Target, a DUF2190 family protein: MFDTERWADEYLIPLPVKANAVIRQGALVMVSGGYAEEAGPGTGKIALGVAQEAVDNTGGTDGAKKVVVRRGVFRFENDPTDPVGPTELGKDVYATGPNTVGKTGTGRSKAGRALKVEPDYVWVEVW

Starting minibinder: MRRLVENVFENAEDEEDALPTLKNILIYMQAEGRTTSEFVAAMREYFKENGLSEEFEEIMKKAS

The predicted pose of the binder on its target:
Amino acid sequence: MFDTERWADEYLIPLPVKANAVIRQGALVMVSGGYAEEAGPGTGKIALGVAQEAVDNTGGTDGAKKVVVRRGVFRFENDPTDPVGPTELGKDVYATGPNTVGKTGTGRSKAGRALKVEPDYVWVEVW
Amino acid sequence: MRRLVENVFENAEDEEDALPTLKNILIYMQAEGRTTSEFVAAMREYFKENGLSEEFEEIMKKAS
């Protein structure tokens, strides 16, 4: 076992949560209009990290709850209907669900850059 | 922190989406008692480079 010391950095970002949004731990989180929700369909959403905790803002107003997200490199599922392949390495990939990415940007928001592609997964830089 | 500021502007449709996002990040970092100096410096530099200094000052007023 090696005890490799990581350079200290601020990877954690606190965000206000949209009215009625429910965010699962480990979901990719996006902001639109200043408020966070789980990644999903739609354009113009800003990916800011992966939720470090579950947050349930059902019945709440914009910003009634907050979520802490972590920036970094994360493994997401590869959308089997729009798979990311080796030709997308180093390029943007797009959220097709809260833990799923695809290669086509039409009608979608950027999740981050693809750094590694595995059979069922994509490692994405959300930084 | 510079890349965070760039990412917000690159992915937002316009300033109306980017500015509230950055403002809210700052406000919530402050509420957690986090050091914000690197984030503020990154915003200041980016906003100045892009002709947004007035908008930067407005964010700082709202976050104070």
């Amino acid at each position: 076992m090696f005890d490799t010391e990581r350079w200290a950095d601020e990877y954690l970002i606190p965000l206000p949560v949209k009215a009625n949004a429910v965010i699962r731990q480990g979901a990719l989180v996006m902001v639109s209009g200043g408020y966070a929700e789980e990644a999903g369909p739609g354009t113009g959403k800003i990916a800011l990290g992966v939720a470090q905790e579950a947050v349930d803002n059902t019945g709440g107003t914009d910003g009634a709850k907050k979520v802490v997200v972590r920036r970094g490199v994360f493994r997401f599922e590869n959308d089997p209907t729009d798979p990311v392949g080796p030709t997308e390495l180093g390029k943007d990939v797009y959220a097709t669900g809260p833990n799923t990415v695809g290669k086509t940007g039409t009608g979608r928001s950027k999740a981050g850059r693809a750094l590694k592609v595995e059979p069922d997964y994509v490692w994405v830089e959300v930084w | 922190m510079r890349r965070l500021v760039e990412n917000v502007f690159e992915n937002a449709e316009d300033e109306e989406d980017a500015l509230p996002t950055l403002k809210n990040i700052l406000i919530y970092m402050q509420a957690e008692g986090r050091t914000t100096s690197e984030f503020v410096a990154a915003m200041r530099e980016y906003f100045k480079e892009n002709g947004l200094s007035e908008e930067f000052e407005e964010i700082m007023k709202k976050a104070s």

Every structure and every effect on binding described here was predicted by computer, and none was measured.

N11D/Y28F/F47A in the binder was expected to lower affinity sharply relative to the starting design, which remained the parent. Asp11, in the binder's first helix, still lay against target Ile46 and added a salt bridge to target Lys110. Phe28, in the second helix, stayed on target Pro14, Pro16 and Lys66 and reached Leu15, but lacked the hydroxyl for tyrosine's hydrogen bond to the target's Gly63 backbone. Binder Phe47 had no lasting contact with the target, so removing its ring may have undermined the binder's own fold.

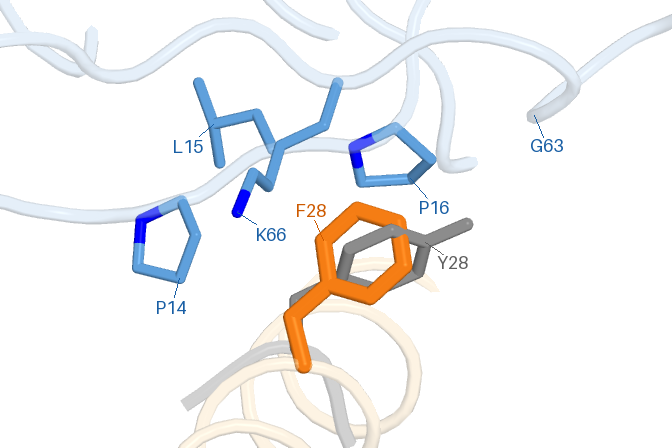
Y28F beside target Pro14, Leu15, Pro16, Gly63 and Lys66, with the old side chain in gray, the new one in orange and target residues in blue. Only one of the repeated predictions is pictured each time, with dashes for its possible hydrogen bonds; the discussion ignores those that don't recur across predictions.

When the binder underwent N7D/E13P/T21I, the complex was predicted to form less readily. Binder Ile21 kept threonine's contact with target Val31 and extended to Ile46, while binder Val8 lost its hold on that same isoleucine. Asp7 traded a hydrogen bond to the target's Ala47 backbone for a salt bridge with Arg71, and Pro13 stayed against target Gly44. The new contacts may simply have been worth less than those they replaced.

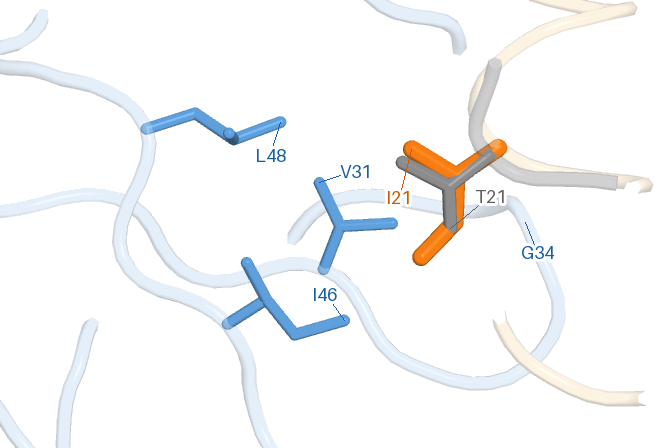
T21I with target Val31, Gly34, Ile46 and Leu48.

What R34F/A41R did to predicted binding was weaken it greatly. In the parent, Arg34 reached from a binder loop to hydrogen-bond with the backbone of target Leu12, which a phenylalanine side chain cannot do. Ala41, in the binder's third helix, had no regular partner on the target. The mutant could not be placed reliably, so there were no new contacts to show which substitution was responsible.

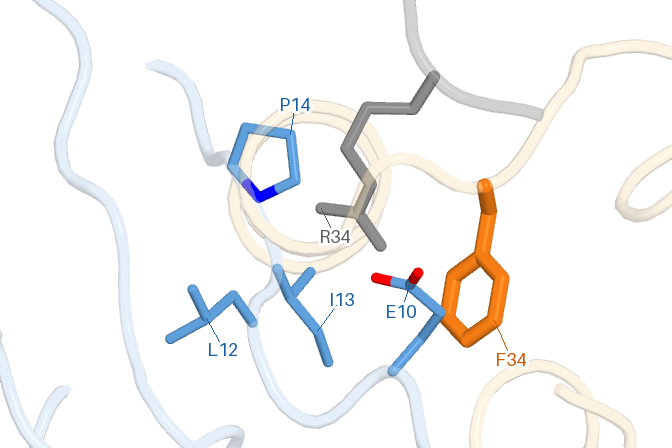
R34F, overlaid on the parent's pose, near target Glu10, Leu12, Ile13 and Pro14.

As for N11S/M29W, predicted binding went far down, and no dependable bound arrangement emerged. Binder Asn11 had rested on target Ile46, and binder Met29 on target Pro14. Serine offers less surface than asparagine, while tryptophan is much bulkier and less adaptable than methionine. A gap at one site or crowding at the other were both plausible causes.

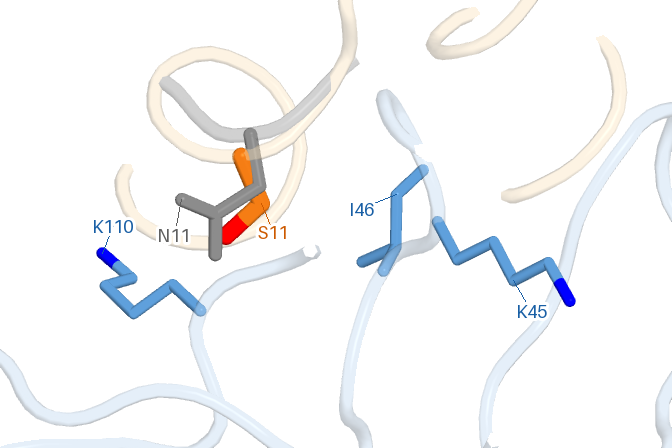
N11S with target Lys45, Ile46 and Lys110.

Carrying A12S/Y28F, the binder was predicted to attach less firmly. Its loop residue Ala12 had sat against target Ile46, and the more polar serine only grazed that hydrophobic side chain. Phe28 preserved the ring's contacts with target Pro14, Pro16 and Lys66 but again gave up the hydrogen bond to Gly63. Each substitution thus removed something, and their costs could not be separated.

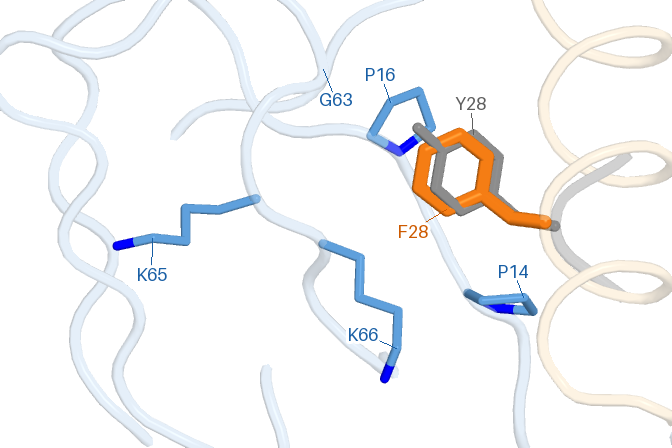
Y28F among target Pro14, Pro16, Gly63, Lys65 and Lys66.

R3K/L4S/D17E was expected to reduce affinity for the target. Binder Lys3 stayed on target Trp127 and avoided arginine's close approach to the similarly charged Arg113, but lost the salt bridge to Glu125. Ser4 swapped leucine's hydrophobic contact with target Ile13 for a hydrogen bond to Arg71, and the longer Glu17 bonded to the target's Gly33 backbone. Exposed hydrogen bonds compete with water, which may be why these did not repay the losses.

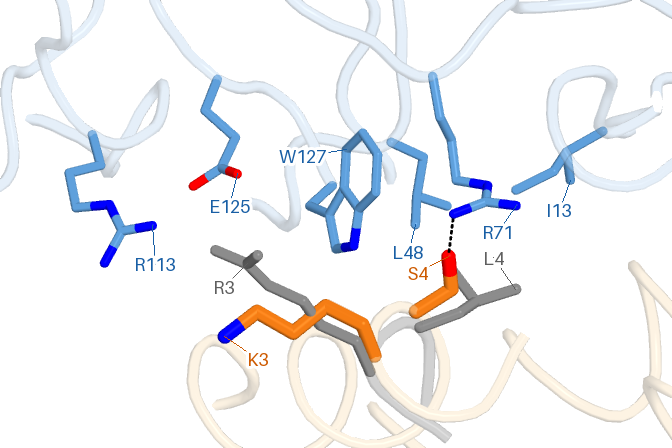
R3K and L4S with target Ile13, Leu48, Arg71, Arg113, Glu125 and Trp127.

With Y28A/E32D/R34F in the binder, the complex was expected to form far less readily, and its geometry was left uncertain. All three substitutions fell around the end of the binder's second helix. There Tyr28 had covered target Pro14, Pro16 and Lys66, Glu32 had paired with that lysine, and Arg34 had bonded to the target's Leu12 backbone. Altering these neighbors together perhaps left that end with too little support.

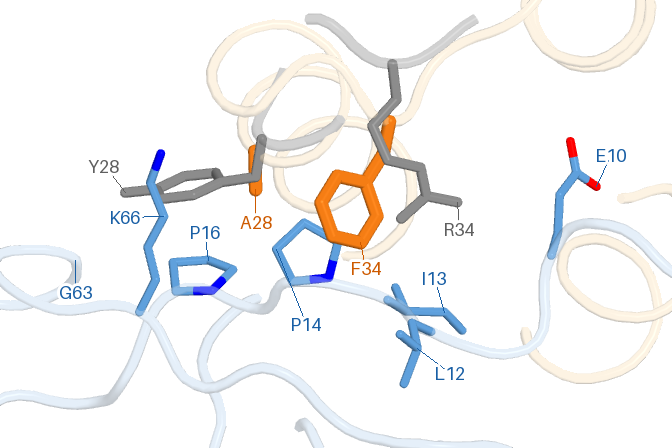
Y28A and R34F with target Glu10, Leu12, Ile13, Pro14, Pro16, Gly63 and Lys66.

The computed effect of T21W/Y28Q was to weaken binding severely, with no trustworthy placement on the target. The binder's small Thr21 had fitted against target Val31, where an indole ring may have been too large. Glutamine at binder position 28 also removed the aromatic face that had met target Pro14 and Pro16, so crowding was only one possible explanation.

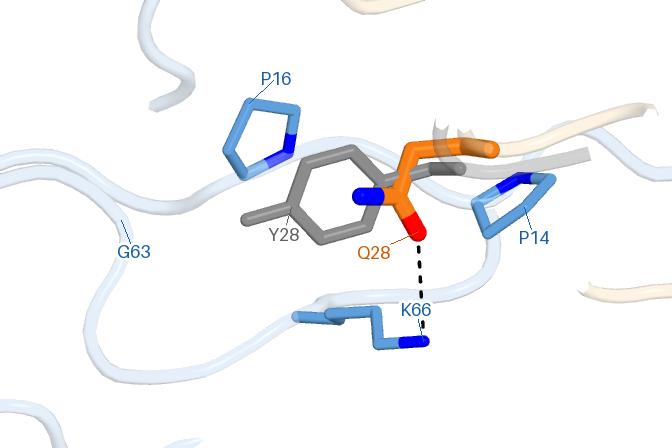
Y28Q with target Pro14, Pro16, Gly63 and Lys66.

For Y28A/M43L, predicted binding stayed about where it was, and the parent was kept. Binder Ala28 still touched target Pro14 and Lys66, although the Pro16 contact and the Gly63 hydrogen bond were gone. Binder Glu32 lost its salt bridge to target Lys66, binder Arg34 gained a contact with target Pro14, and Leu43 stayed out of the interface. Despite its extensive contacts, the tyrosine appeared dispensable, unless M43L was masking a cost.

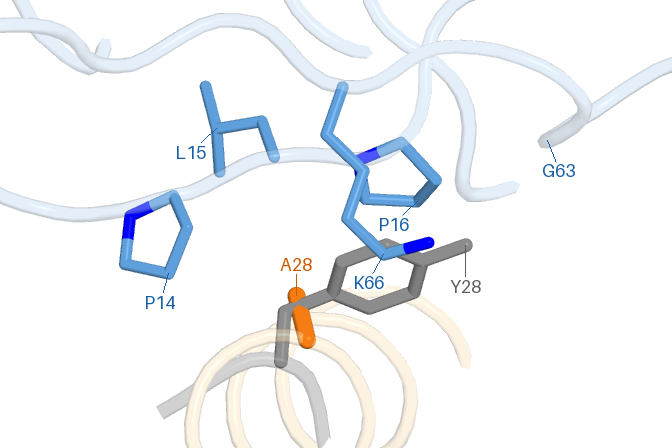
Y28A with target Pro14, Leu15, Pro16, Gly63 and Lys66.

Bearing P20Y/I25W, the binder was modelled as attaching much less firmly, and it found no convincing position. Its Ile25 had nestled against Ile13 and Leu15 on a target strand, whereas its Pro20 had only brushed the target's Gly33 and Gly34. A tryptophan in that aliphatic contact could have pushed the second helix away, though the new tyrosine may also have contributed.

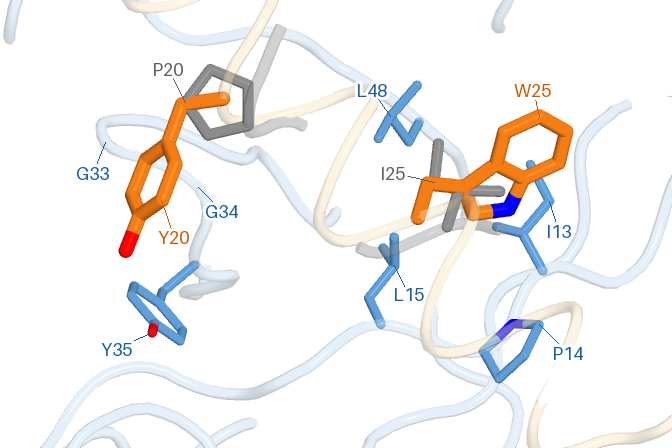
I25W and P20Y with target Ile13, Pro14, Leu15, Gly33, Gly34, Tyr35 and Leu48.

L4P/N11L/R34N in the binder was expected to cut affinity steeply. The parent's Leu4 had met target Ile13, its Asn11 target Ile46, and its Arg34 the backbone of target Leu12, so the substitutions disturbed several parts of the interface. Proline also lacks the backbone NH used in helical hydrogen bonding and might have distorted the start of the first helix. The modelled complex was too uncertain to distinguish these causes.

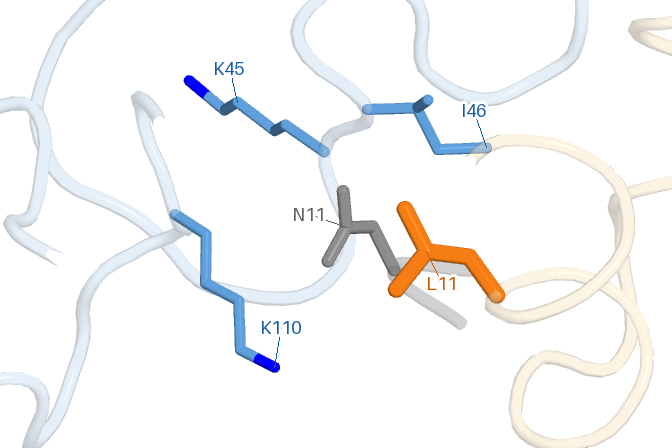
N11L with target Lys45, Ile46 and Lys110.

After E13Q/N24Y, the complex was predicted to form about as readily as before, and neither substitution was carried forward. Binder Gln13 lay against target Gly44 just as glutamate had. Tyr24 kept the contact with target Pro16 and spread over Gly34 and Tyr35, replacing asparagine's hydrogen bond to the Gly34 backbone with one to Tyr35. There seemed to be room for a ring here, but the broader contact brought no clear benefit.

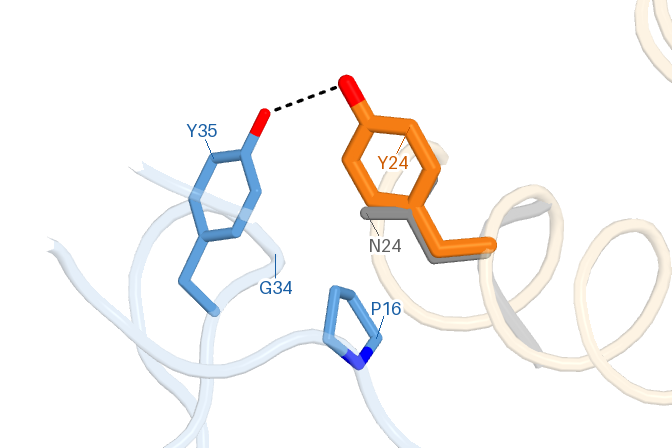
N24Y with target Pro16, Gly34 and Tyr35.

What N11Y/N24W/E32W did to modelled binding was weaken it drastically, leaving no well-defined complex. Large aromatics replaced the binder's Asn11 beside target Ile46, its Asn24 beside target Pro16 and Gly34, and its Glu32, the charged partner of target Lys66. Since position 24 had just accepted tyrosine, the other sites were somewhat more suspect, although tryptophan is larger still.

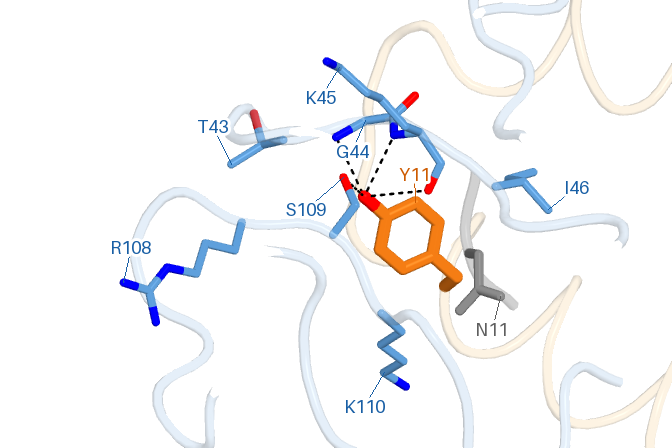
N11Y with target Thr43, Gly44, Lys45, Ile46, Arg108, Ser109 and Lys110.

In the case of R3F/R34H, predicted binding went down. Binder Phe3 lost arginine's contacts with target Glu125 and Trp127 and merely skimmed Asp9 and Arg71. His34 lost the hydrogen bond to target Leu12 and made only glancing contact with Glu10 and Pro14. Elsewhere, binder Asn7 and Met29 picked up target Trp127 and Glu10, respectively, while binder Ala12 and Ile25 let go of target Ile46 and Leu15. That suggested a shift away from useful hydrophobic contacts.

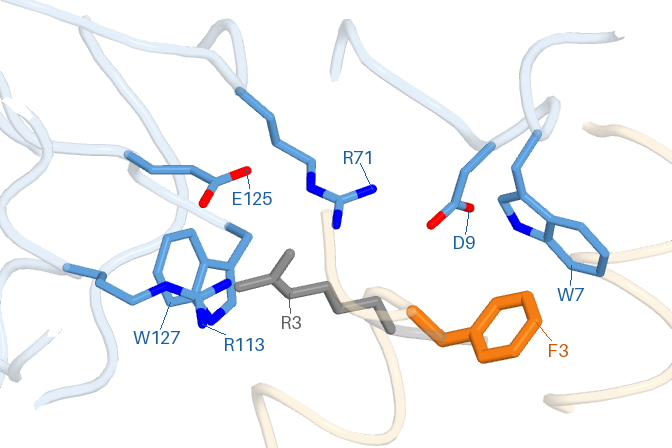
R3F with target Trp7, Asp9, Arg71, Arg113, Glu125 and Trp127.

Carrying P20K/Y28A, the binder was predicted to attach far more firmly, and this mutant became the parent. Where proline had hardly reached the target's Gly33 and Gly34, Lys20 lay along both and hydrogen-bonded to the Gly33 backbone. Glycines leave their backbone accessible, which suits a long, flexible donor, and removing proline may also have steadied the second helix. Ala28 again touched target Pro14 and Lys66. Binder Leu4 and Asn7 gained contact with target Trp127, while binder Glu13 left target Gly44 and binder Glu32 lost its salt bridge. Because Y28A had been roughly neutral alongside M43L, P20K was the likelier source of the gain, though it was never tested alone.

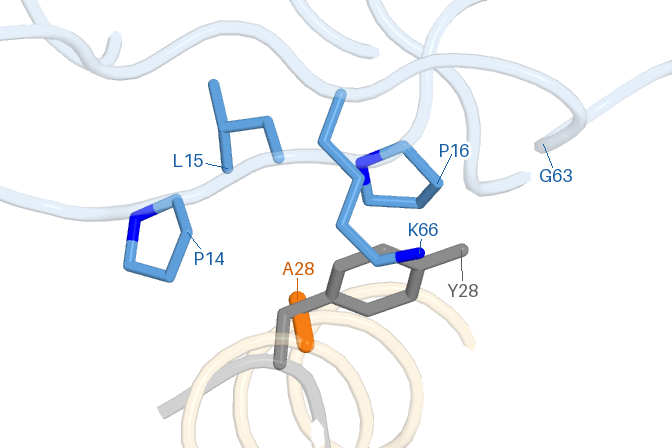
Y28A beside target Pro14, Leu15, Pro16, Gly63 and Lys66.

N7E/L22A/R34F in this new parent was expected to raise affinity, and all three substitutions were carried forward. Binder Glu7 gave up the hydrogen bond to target Ala47 for a salt bridge with Lys110 while staying against Trp127. Arg34 had by now been touching only target Pro14, whereas Phe34 covered Leu12, Pro14 and Val68, a nonpolar patch well suited to a phenyl ring. Binder position 22 had no persistent target contact before or after. Binder Met29 gained target Ile13, and binder Arg3 lost its salt bridge to target Glu125. R34F had earlier appeared in two much poorer mutants, so either its companions had caused those losses or its value depended on the background.

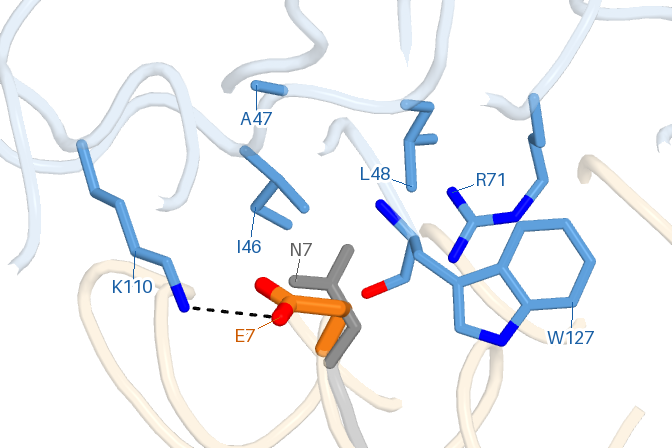
N7E with target Ile46, Ala47, Leu48, Arg71, Lys110 and Trp127.

When the binder underwent E7N/E13A/F34R, the complex was predicted to form less readily, so the parent stood. Binder Asn7 made hydrogen bonds to the backbone of target Ala47 and Trp127 but lost the Lys110 salt bridge, and Arg34 retained only Pro14 of the target's nonpolar patch. Binder position 13 was marginal to the interface with either side chain. This partial reversal supported the value of Glu7 and Phe34 as a pair, without showing which mattered more.

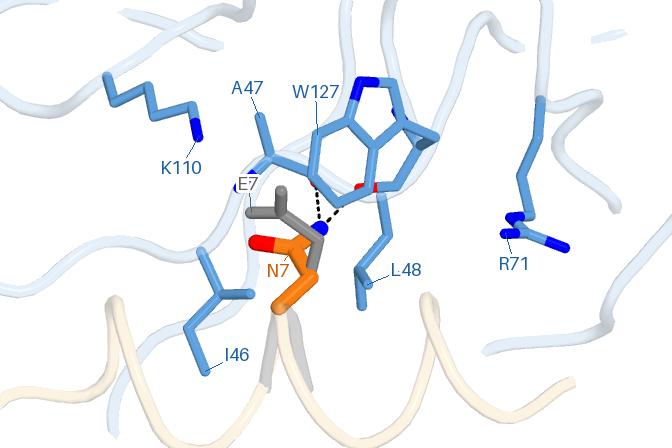
E7N with target Ile46, Ala47, Leu48, Arg71, Lys110 and Trp127.

The predicted effect of N11E/F34W was to weaken binding greatly. Binder Glu11 kept target Ile46 and added Lys110, and Trp34 added target Ile13 to the patch phenylalanine had covered. However, binder Ala28 and Glu32 both came away from target Lys66, and binder Met1 from target Tyr11. The larger ring may have wedged the neighboring helix outward, but the contacts did not really explain so large a drop.

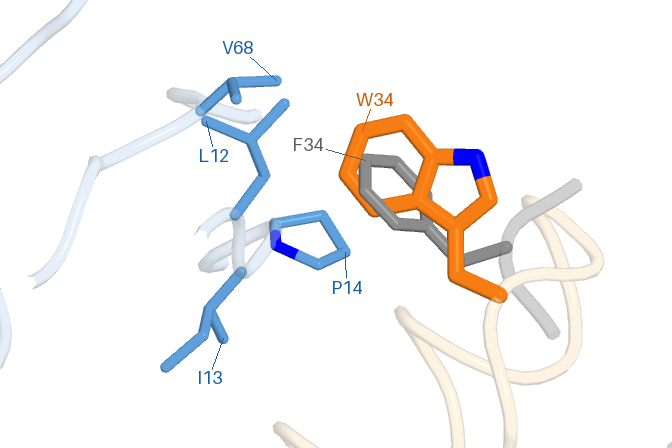
F34W with target Leu12, Ile13, Pro14 and Val68.

The best design overall carried N7E/P20K/L22A/Y28A/R34F. It was predicted to bind far better than the starting design, with a confidently modelled interface.

Final sequence: MRRLVEEVFENAEDEEDALKTAKNILIAMQAEGFTTSEFVAAMREYFKENGLSEEFEEIMKKAS

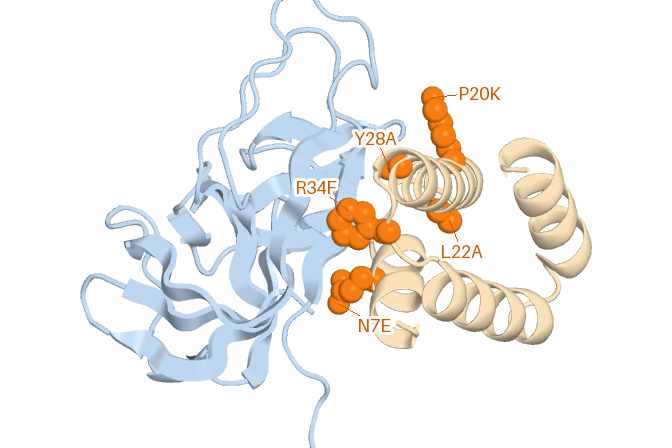
The whole final complex, with the target in pale blue, the binder in pale orange and the side chains that differ from the start as orange spheres.

Taken together, the predictions favored a binder that covered the target's hydrophobic strand residues with moderately sized side chains. Binder Leu4, Ile25 and Met29 lay along the target's Ile13 to Leu15, binder Thr21 met target Val31 and Ile46, and binder Asn11 and Ala12 also rested on that isoleucine. Around this center, the favored residues were a long hydrogen-bond donor at position 20 for the target's Gly33 backbone, glutamate at 7 for target Lys110, and phenylalanine at 34 for target Leu12, Pro14 and Val68, although each arrived with other substitutions. Binder Arg3 stayed against target Trp127, alanine sufficed at 28, and position 24 accepted asparagine or tyrosine.

The predictions disfavored mutants with serine in place of the binder's Leu4 or Ala12. Every mutant that introduced tryptophan or replaced binder Asn11 fared far worse, though none of those substitutions was tested alone. Extra bulk and extra contacts were unreliable guides, and the safer course appeared to be preserving the hydrophobic center while matching the chemistry at its edges.